# Side-chain swaps at a nanobody interface with an anti-sigma factor antagonist

The surface that the binder covers on this anti-sigma factor antagonist from Eubacteriales is built from helices and their adjoining loops, and mixes hydrophobic side chains with polar and charged ones. The binder is a 118-residue nanobody that meets it with all three CDR loops and part of the framework. All structures, and all verdicts on whether binding rises, falls or holds, are computed rather than measured.

Target sequence: MLDINMKENGKELTVELKGELNVGTSPELEQALKGKLEEVDKLIFDLSGLEYISSAGLRVLLFSHQTVSKNGTMIIRNLTDEVKDIFEVTGFSDAMNIE

Starting nanobody: EVQLVESGGGLVQPGGSLRLSCAASDYLFSTNIIGWYRQAPGKGREFVAAILDEDLTAYADSVKGRFTISRDNSKNTVYLQMNSLRAEDTAVYYCAAIRTGNGFYIYWGQGTQVTVSS

Folding the sequences together gives this model.
Amino acid sequence: MLDINMKENGKELTVELKGELNVGTSPELEQALKGKLEEVDKLIFDLSGLEYISSAGLRVLLFSHQTVSKNGTMIIRNLTDEVKDIFEVTGFSDAMNIE
Amino acid sequence: EVQLVESGGGLVQPGGSLRLSCAASDYLFSTNIIGWYRQAPGKGREFVAAILDEDLTAYADSVKGRFTISRDNSKNTVYLQMNSLRAEDTAVYYCAAIRTGNGFYIYWGQGTQVTVSS
Repeated sequence: MLDINMKENGKELTVELKGELNVGTSPELEQALKGKLEEVDKLIFDLSGLEYISSAGLRVLLFSHQTVSKNGTMIIRNLTDEVKDIFEVTGFSDAMNIE
Repeated sequence: EVQLVESGGGLVQPGGSLRLSCAASDYLFSTNIIGWYRQAPGKGREFVAAILDEDLTAYADSVKGRFTISRDNSKNTVYLQMNSLRAEDTAVYYCAAIRTGNGFYIYWGQGTQVTVSS
């Protein structure tokens, strides 16, 4: 299960995720982001409620990073211990802006 | 059988280029994240680049603009084109496949030596 809460403030988009971002739930996030990433200067993923991420979920985050980085900045905040370990093992902590 | 085989390493002068290849079994190649990591003597293994599909790539800051990761799905192979090589790029380069399911698994190749020396 994945709960997605999106907050828009001008050209800043904050996406709060709760639950798991996996092969079954990643399409929900992709659909929610459709058409929004090219219009923002700053994208914030608040992952404080995210308990798991799979390779499918990492694909969505990396796609978002590449899209936003053309004209702005993506920030990931509040990694849980489990997701933080996955980012460190994969090297994505070195590829992304994590606060 | 689950297999990752690196090739293309060697000795090169500073400013030179090498292309590394990573041949992967069908199991590891399909939906997995495939990447390159390196380990210099006396240091830990560090991330270099990863590819999720042809246009979805990530790079460590130290190699951006100099290294390019790509994949050839017809050969189940991932490449790392390394340009403008520097002495600090000297390391054993490992291909890795990252698979998720009921856990988070990394499958490592055996490594290929890259030495950048004048």

Residues are numbered sequentially along each chain, not by an antibody scheme. Each step applies one or more swaps to the parent sequence, meaning the best design so far, and is compared with it. Swaps are carried forward only where stated.

## CDR3 and the CDR1 edge

Step 1. With I106→Y installed, the nanobody is predicted to be an inferior binder. In the parent sequence, this CDR3 isoleucine rests against target V89, a natural pairing of branched hydrophobic side chains. The tyrosine variant cannot be placed reliably on the target, so its contacts offer no explanation.

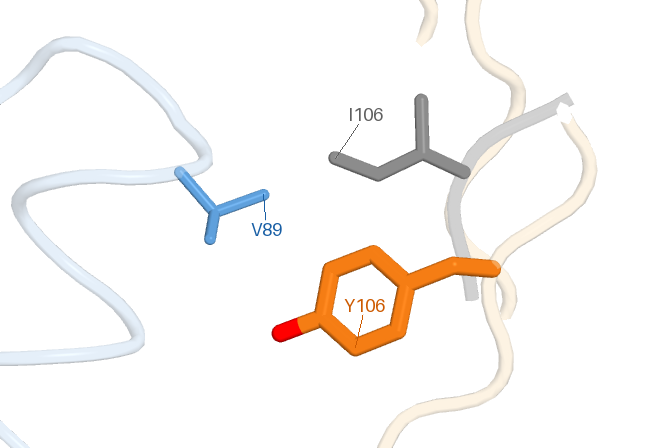
I106→Y beside target V89, with the old side chain in gray, the new one in orange and the target in blue. These views use one predicted model apiece and draw its polar contacts as dashes; a bond that most other predictions lack is treated as absent in the text.

Step 2. Relative to the parent sequence, T31→N gives an equivalent predicted binder. This CDR1 threonine only grazes target S55 and R59, and asparagine grazes R59 alone. Exchanging small polar residues at so marginal a contact probably puts little at stake.

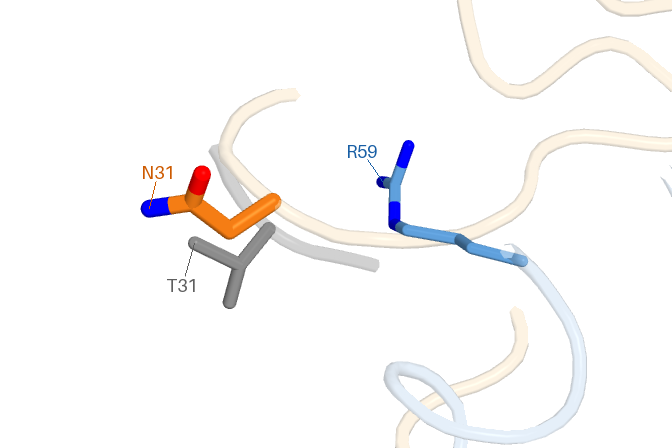
T31→N near target R59.

Step 3. Were the binder to take on I106→F, the expected result would be essentially unchanged binding. Phenylalanine keeps the contact with target V89, although binder I33 loses target L58 and binder T100 loses target S54. A ring evidently fits here, which suggests that the difficulty with tyrosine lies in its hydroxyl.

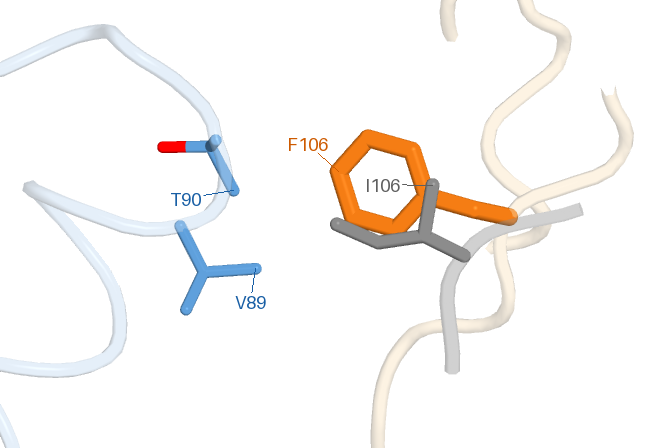
I106→F with target V89 and T90.

Step 4. The I98→R variant's modelled engagement with the target fades. The CDR3 isoleucine lies against target T90, whereas the arginine variant yields no trustworthy arrangement of the complex. A long, charged side chain may be hard to accommodate where an apolar one sat, but no new contacts are available to confirm this.

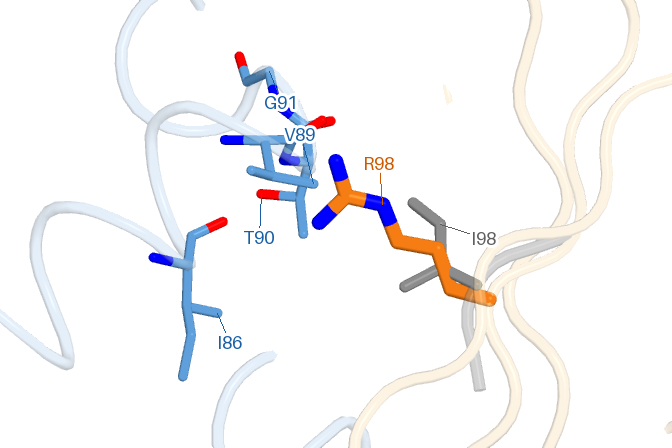
I98→R, laid onto the parent's pose, with target I86, V89, T90 and G91.

## CDR2 and the helical face

Step 5. For L56→I + A58→L, the predicted direction of binding is sharply upward. Both positions lie in CDR2. Binder A58 reaches only target L62, while leucine extends to H65, F92, A95 and M96 as well. Binder I56 keeps target L62 and F63 but gives up R59 and Q66. Elsewhere, framework F47 gains target F92, and binder T100 loses a hydrogen bond to target S55.

Leucine plausibly fills a largely hydrophobic pocket that alanine leaves vacant, though neither swap is tested alone. Both enter the parent sequence.

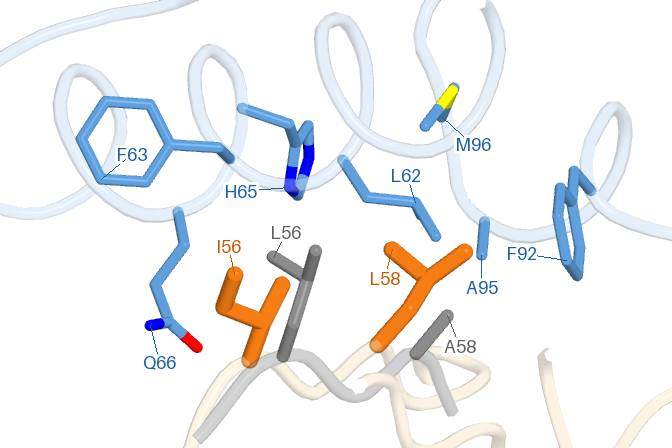
L56→I + A58→L among target L62, F63, H65, Q66, F92, A95 and M96.

## Around target S55 and the neighbouring hydrophobic patch

Step 6. With T100→D installed, the nanobody is expected to be a superior binder. In the current parent, this CDR3 threonine only brushes target S55. Aspartate forms a hydrogen bond to the backbone of target A56, and binder I98 gains contact with target F92. Target A56 lies near the start of a helix, where free backbone NH groups commonly welcome an acceptor such as a carboxylate, which may explain the gain. The swap is carried forward.

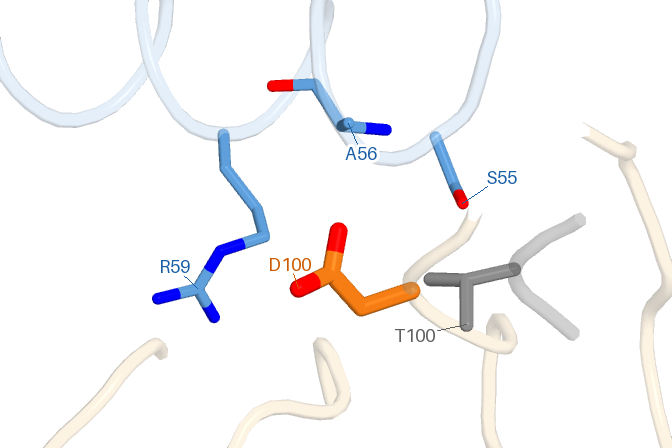
T100→D with target S55, A56 and R59.

Step 7. Relative to the parent sequence, I33→Y makes a far poorer predicted binder. This CDR1 isoleucine sits against target L58, R59 and L62. Tyrosine instead contacts target T90 and bonds to its backbone. Although binder I56 and D100 gain contacts, binder F47 and A50 lose target F92, and binder L58 loses target M96. The larger side chain appears to disturb the surrounding hydrophobic fit more than new hydrogen bonds can repay.

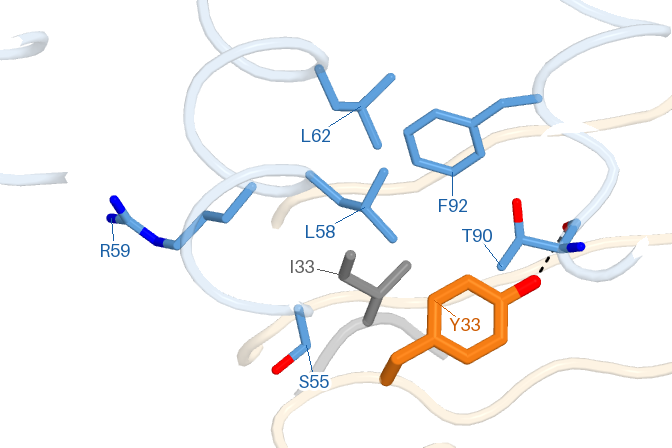
I33→Y with target S55, L58, R59, L62, T90 and F92.

Step 8. Were the binder to adopt I33→L + D100→N, computed binding would stay about the same. Leucine trades the isoleucine's contacts for target F92, and binder I56 picks up target R59. Asparagine lies against target S54 and bonds to the backbone of S55 in place of A56. Each swap seems to preserve its position's role, aliphatic contact or backbone recognition, although opposing effects could also cancel.

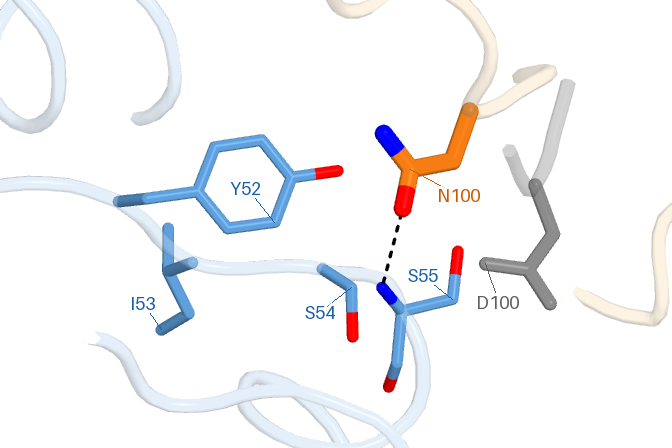
D100→N, with the parent laid onto the new pose, beside target Y52, I53, S54 and S55.

Step 9. The L58→A + G101→Y + N102→G + F104→L variant's predicted engagement fades severely. Alanine only skims the pocket that binder L58 fills. In CDR3, Y101 lacks the glycine's backbone hydrogen bond to target S55, and G102 lacks the asparagine's contact with target V23. Binder L104 keeps target I86 and adds S54 but loses target L58 and T90. Emptying the pocket is a plausible cause, though it cannot be separated from the CDR3 changes.

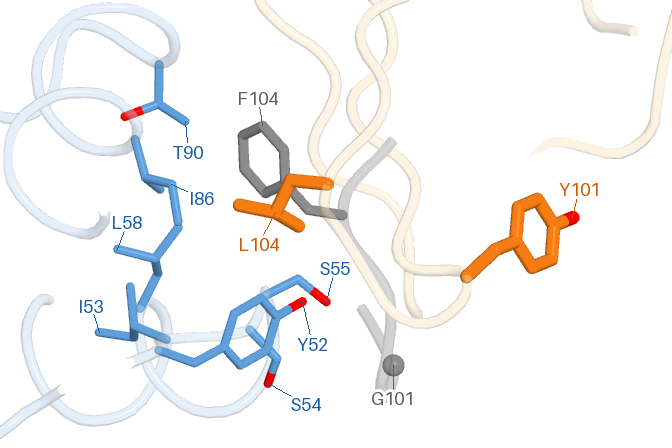
F104→L and G101→Y with target residues including Y52, S54, S55, L58, I86 and T90.

Step 10. For F104→D, predicted binding moves in neither direction. Phenylalanine touches target L58, I86 and T90, while aspartate makes no lasting contact, and binder D55 loses its bond to target Q66. However, binder Y105 now meets target I86 and bonds to the backbone of target I53, and binder D100 bonds to the backbone of target S55. CDR3 seems able to rearrange and compensate for the missing ring.

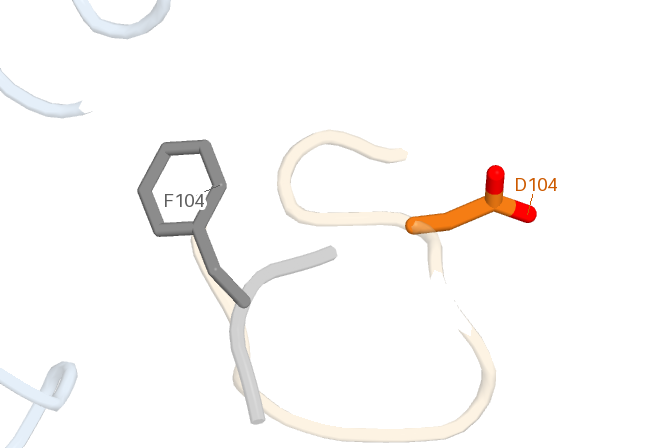
F104→D, with the parent laid onto the new pose and no target residue close enough to draw.

## The CDR2 and CDR3 flanks

Step 11. With L58→R + R99→Y + D100→E + G101→F installed, the nanobody is modelled as a greatly inferior binder. In the parent, binder L58 occupies the pocket, while R99, D100 and G101 form hydrogen bonds with target S55 or A56. The variant has no dependable bound structure. A charge in the apolar pocket and added bulk in CDR3 could each contribute.

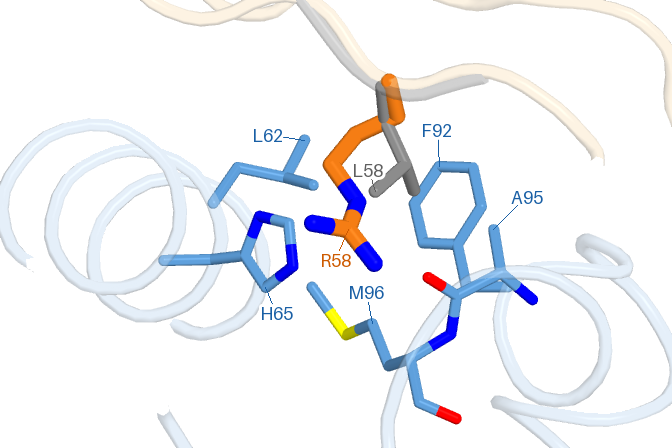
L58→R, laid onto the parent's pose, with target L62, H65, F92, A95 and M96.

Step 12. Relative to the parent sequence, D55→K + L58→F + Y59→N + R99→E gives a poorer predicted binder. Binder F58 reaches the same pocket residues as leucine, and position 59 remains at the fringe of target A95. Binder K55 loses the backbone hydrogen bond to target Q66, and E99 loses that to target S55. Either loss, the reversed charges or a less comfortable fit of the ring might be responsible.

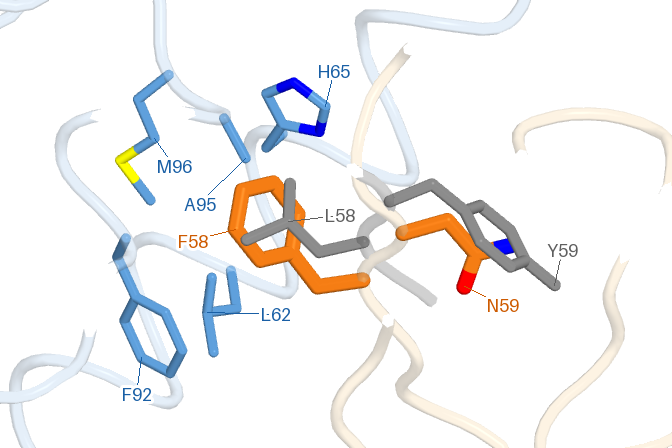
L58→F and Y59→N with target L62, H65, F92, A95 and M96.

Step 13. Were the binder to take on G103→E, no appreciable change in binding would be expected. This CDR3 glycine lightly touches target Y52, S54 and S55. Glutamate finds no stable partner, while binder D100 gains a bond to the backbone of target S55. The new carboxylate probably faces solvent, where it costs little.

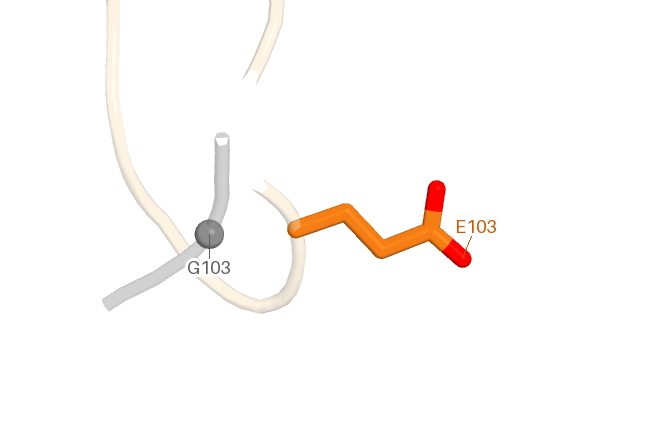
G103→E, with the parent laid onto the new pose and no target residue within drawing range.

Step 14. The T31→W + L52→E variant's computed engagement remains steady. In CDR2, E52 keeps the leucine's contact with target R59 and adds a salt bridge to it. Meanwhile, binder W31 loses the threonine's backbone hydrogen bond to that arginine, and binder D55 loses its bond to target Q66. Gains and losses may balance, or the salt bridge may barely repay the cost of shedding water.

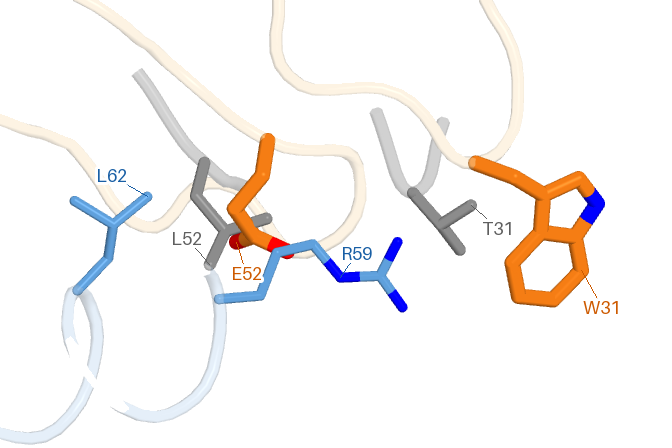
L52→E and T31→W with target R59 and L62.

Step 15. For N32→F + T57→G + L58→I + N102→D, the predicted direction of binding is steeply downward. Binder F32 and G57 gain backbone hydrogen bonds to target R59 and Q66, respectively. Binder I58, however, no longer reaches target F92 or M96, binder I56 loses target L62, and D102 lets go of target V23. Isoleucine branches nearer the backbone than leucine and may fill the pocket less deeply, though the accompanying swaps could share the blame.

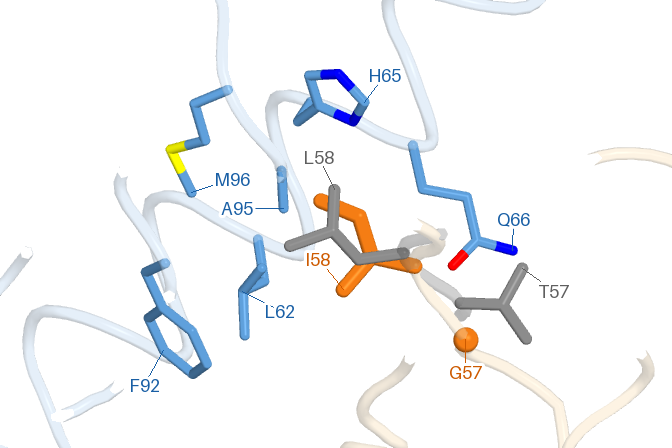
L58→I and T57→G with target L62, H65, Q66, F92, A95 and M96.

Step 16. With L58→W + F104→Q installed, the nanobody is predicted to be a much inferior binder. Tryptophan keeps target L62 and A95 but leaves H65, F92 and M96, bonding instead to the backbone of target T90 and G91. Glutamine exchanges the phenylalanine's hydrophobic contacts for a bond to the backbone of target I53. Framework Y37 gains a bond to the target V89 backbone, but binder F47 and A50 both lose target F92. The indole may be too large for the pocket, displacing its neighbours.

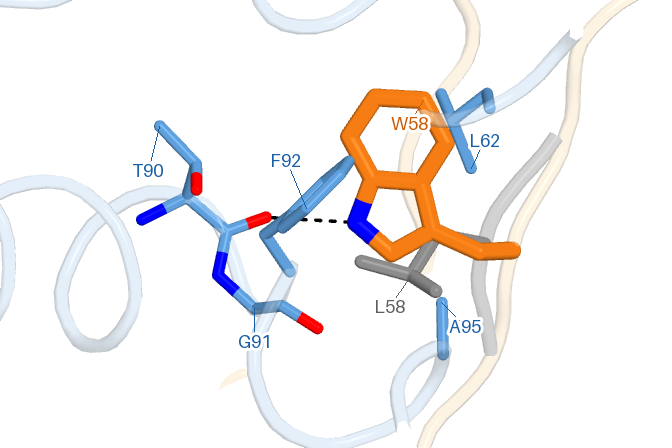
L58→W, with the parent laid onto the new pose, beside target L62, T90, G91, F92 and A95.

## The rim at target R59 and Y52

Step 17. Relative to the parent sequence, L52→A makes a better predicted binder. Leucine and alanine at this CDR2 position both lie against target R59, so the contacts do not explain the improvement. One possibility is that a smaller side chain leaves the arginine more room to settle. The swap joins the parent sequence.

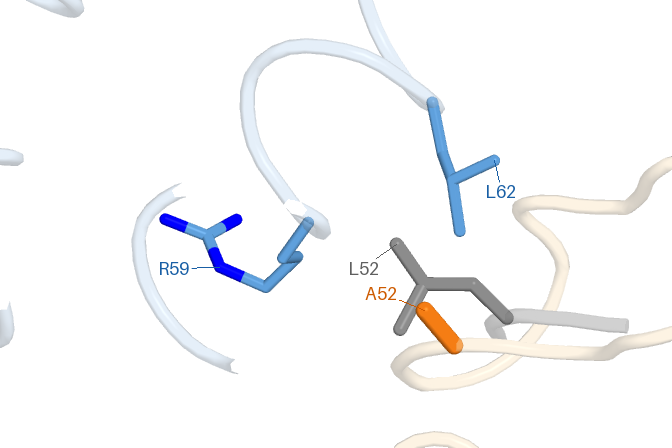
L52→A with target R59 and L62.

Step 18. Were the binder to adopt T31→D + R99→G + G103→Y + F104→L, the expected result would be improved binding. In this parent, binder T31, R99 and G103 have no persistent target contact. D31 stays detached and G99 just grazes target S55, but Y103 lies against target Y52 and E82 and forms a hydrogen bond with the latter. Binder L104 leaves target L58, I86 and T90 for S54 and S55, and its backbone bonds to target Y52. Binder D100 gains target V23 and a bond to the A56 backbone, while binder I106 gains target T90.

Tyrosine's ring and hydroxyl suit an aromatic and acidic patch, and glycine may help the loop turn, but no swap is isolated. All four are kept.

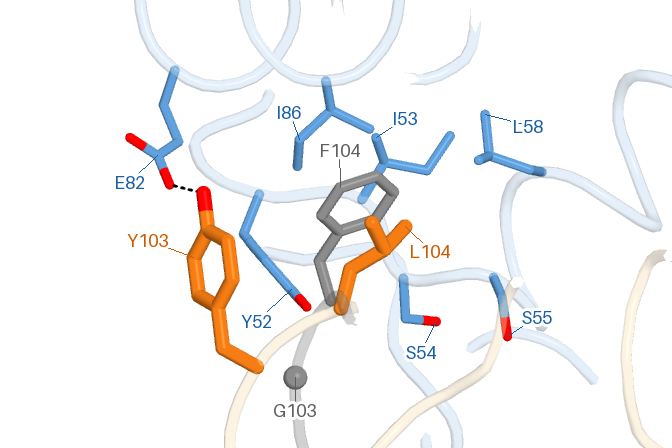
F104→L and G103→Y with target Y52, I53, S54, S55, L58, E82 and I86.

## The whole interface

The best design comes from step 18 and is predicted to bind far better than the starting nanobody. It carries T31→D + L52→A + L56→I + A58→L + R99→G + T100→D + G103→Y + F104→L.

Final sequence: EVQLVESGGGLVQPGGSLRLSCAASDYLFSDNIIGWYRQAPGKGREFVAAIADEDITLYADSVKGRFTISRDNSKNTVYLQMNSLRAEDTAVYYCAAIGDGNYLYIYWGQGTQVTVSS

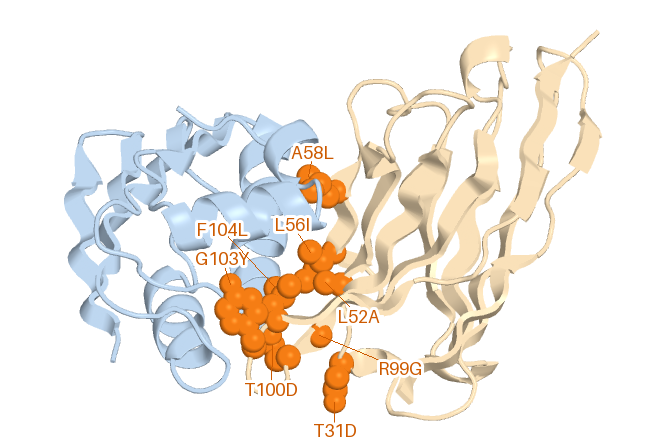
The final complex, with the target in pale blue, the binder in pale orange and side chains that differ from the start as orange spheres.

The predictions favor a closely fitted hydrophobic centre. Binder position 58 appears best served by leucine, lodged among target L62, H65, F92, A95 and M96. It is supported by medium-sized aliphatic residues at binder positions 33, 56 and 98, an apolar residue at 106, and framework Y37 and F47 over the target stretch from T90 to F92.

Around that centre, they favor a short hydrogen-bond acceptor such as aspartate at binder position 100, facing the backbone of target S55 and A56. Alanine is preferred at binder position 52 beside target R59, which forms a salt bridge with binder D53 in the final model. Tyrosine at 103, together with its companion swaps, extends the interface to target Y52 and E82. Binder positions 31 and 104 are comparatively tolerant.

The predictions argue against tyrosine at binder positions 33 and 106, arginine at 98, and replacing leucine at 58, where every alternative tried fares worse, although always alongside other swaps. Above all, they disfavor gaining hydrogen bonds at the expense of hydrophobic contact with target F92 and M96.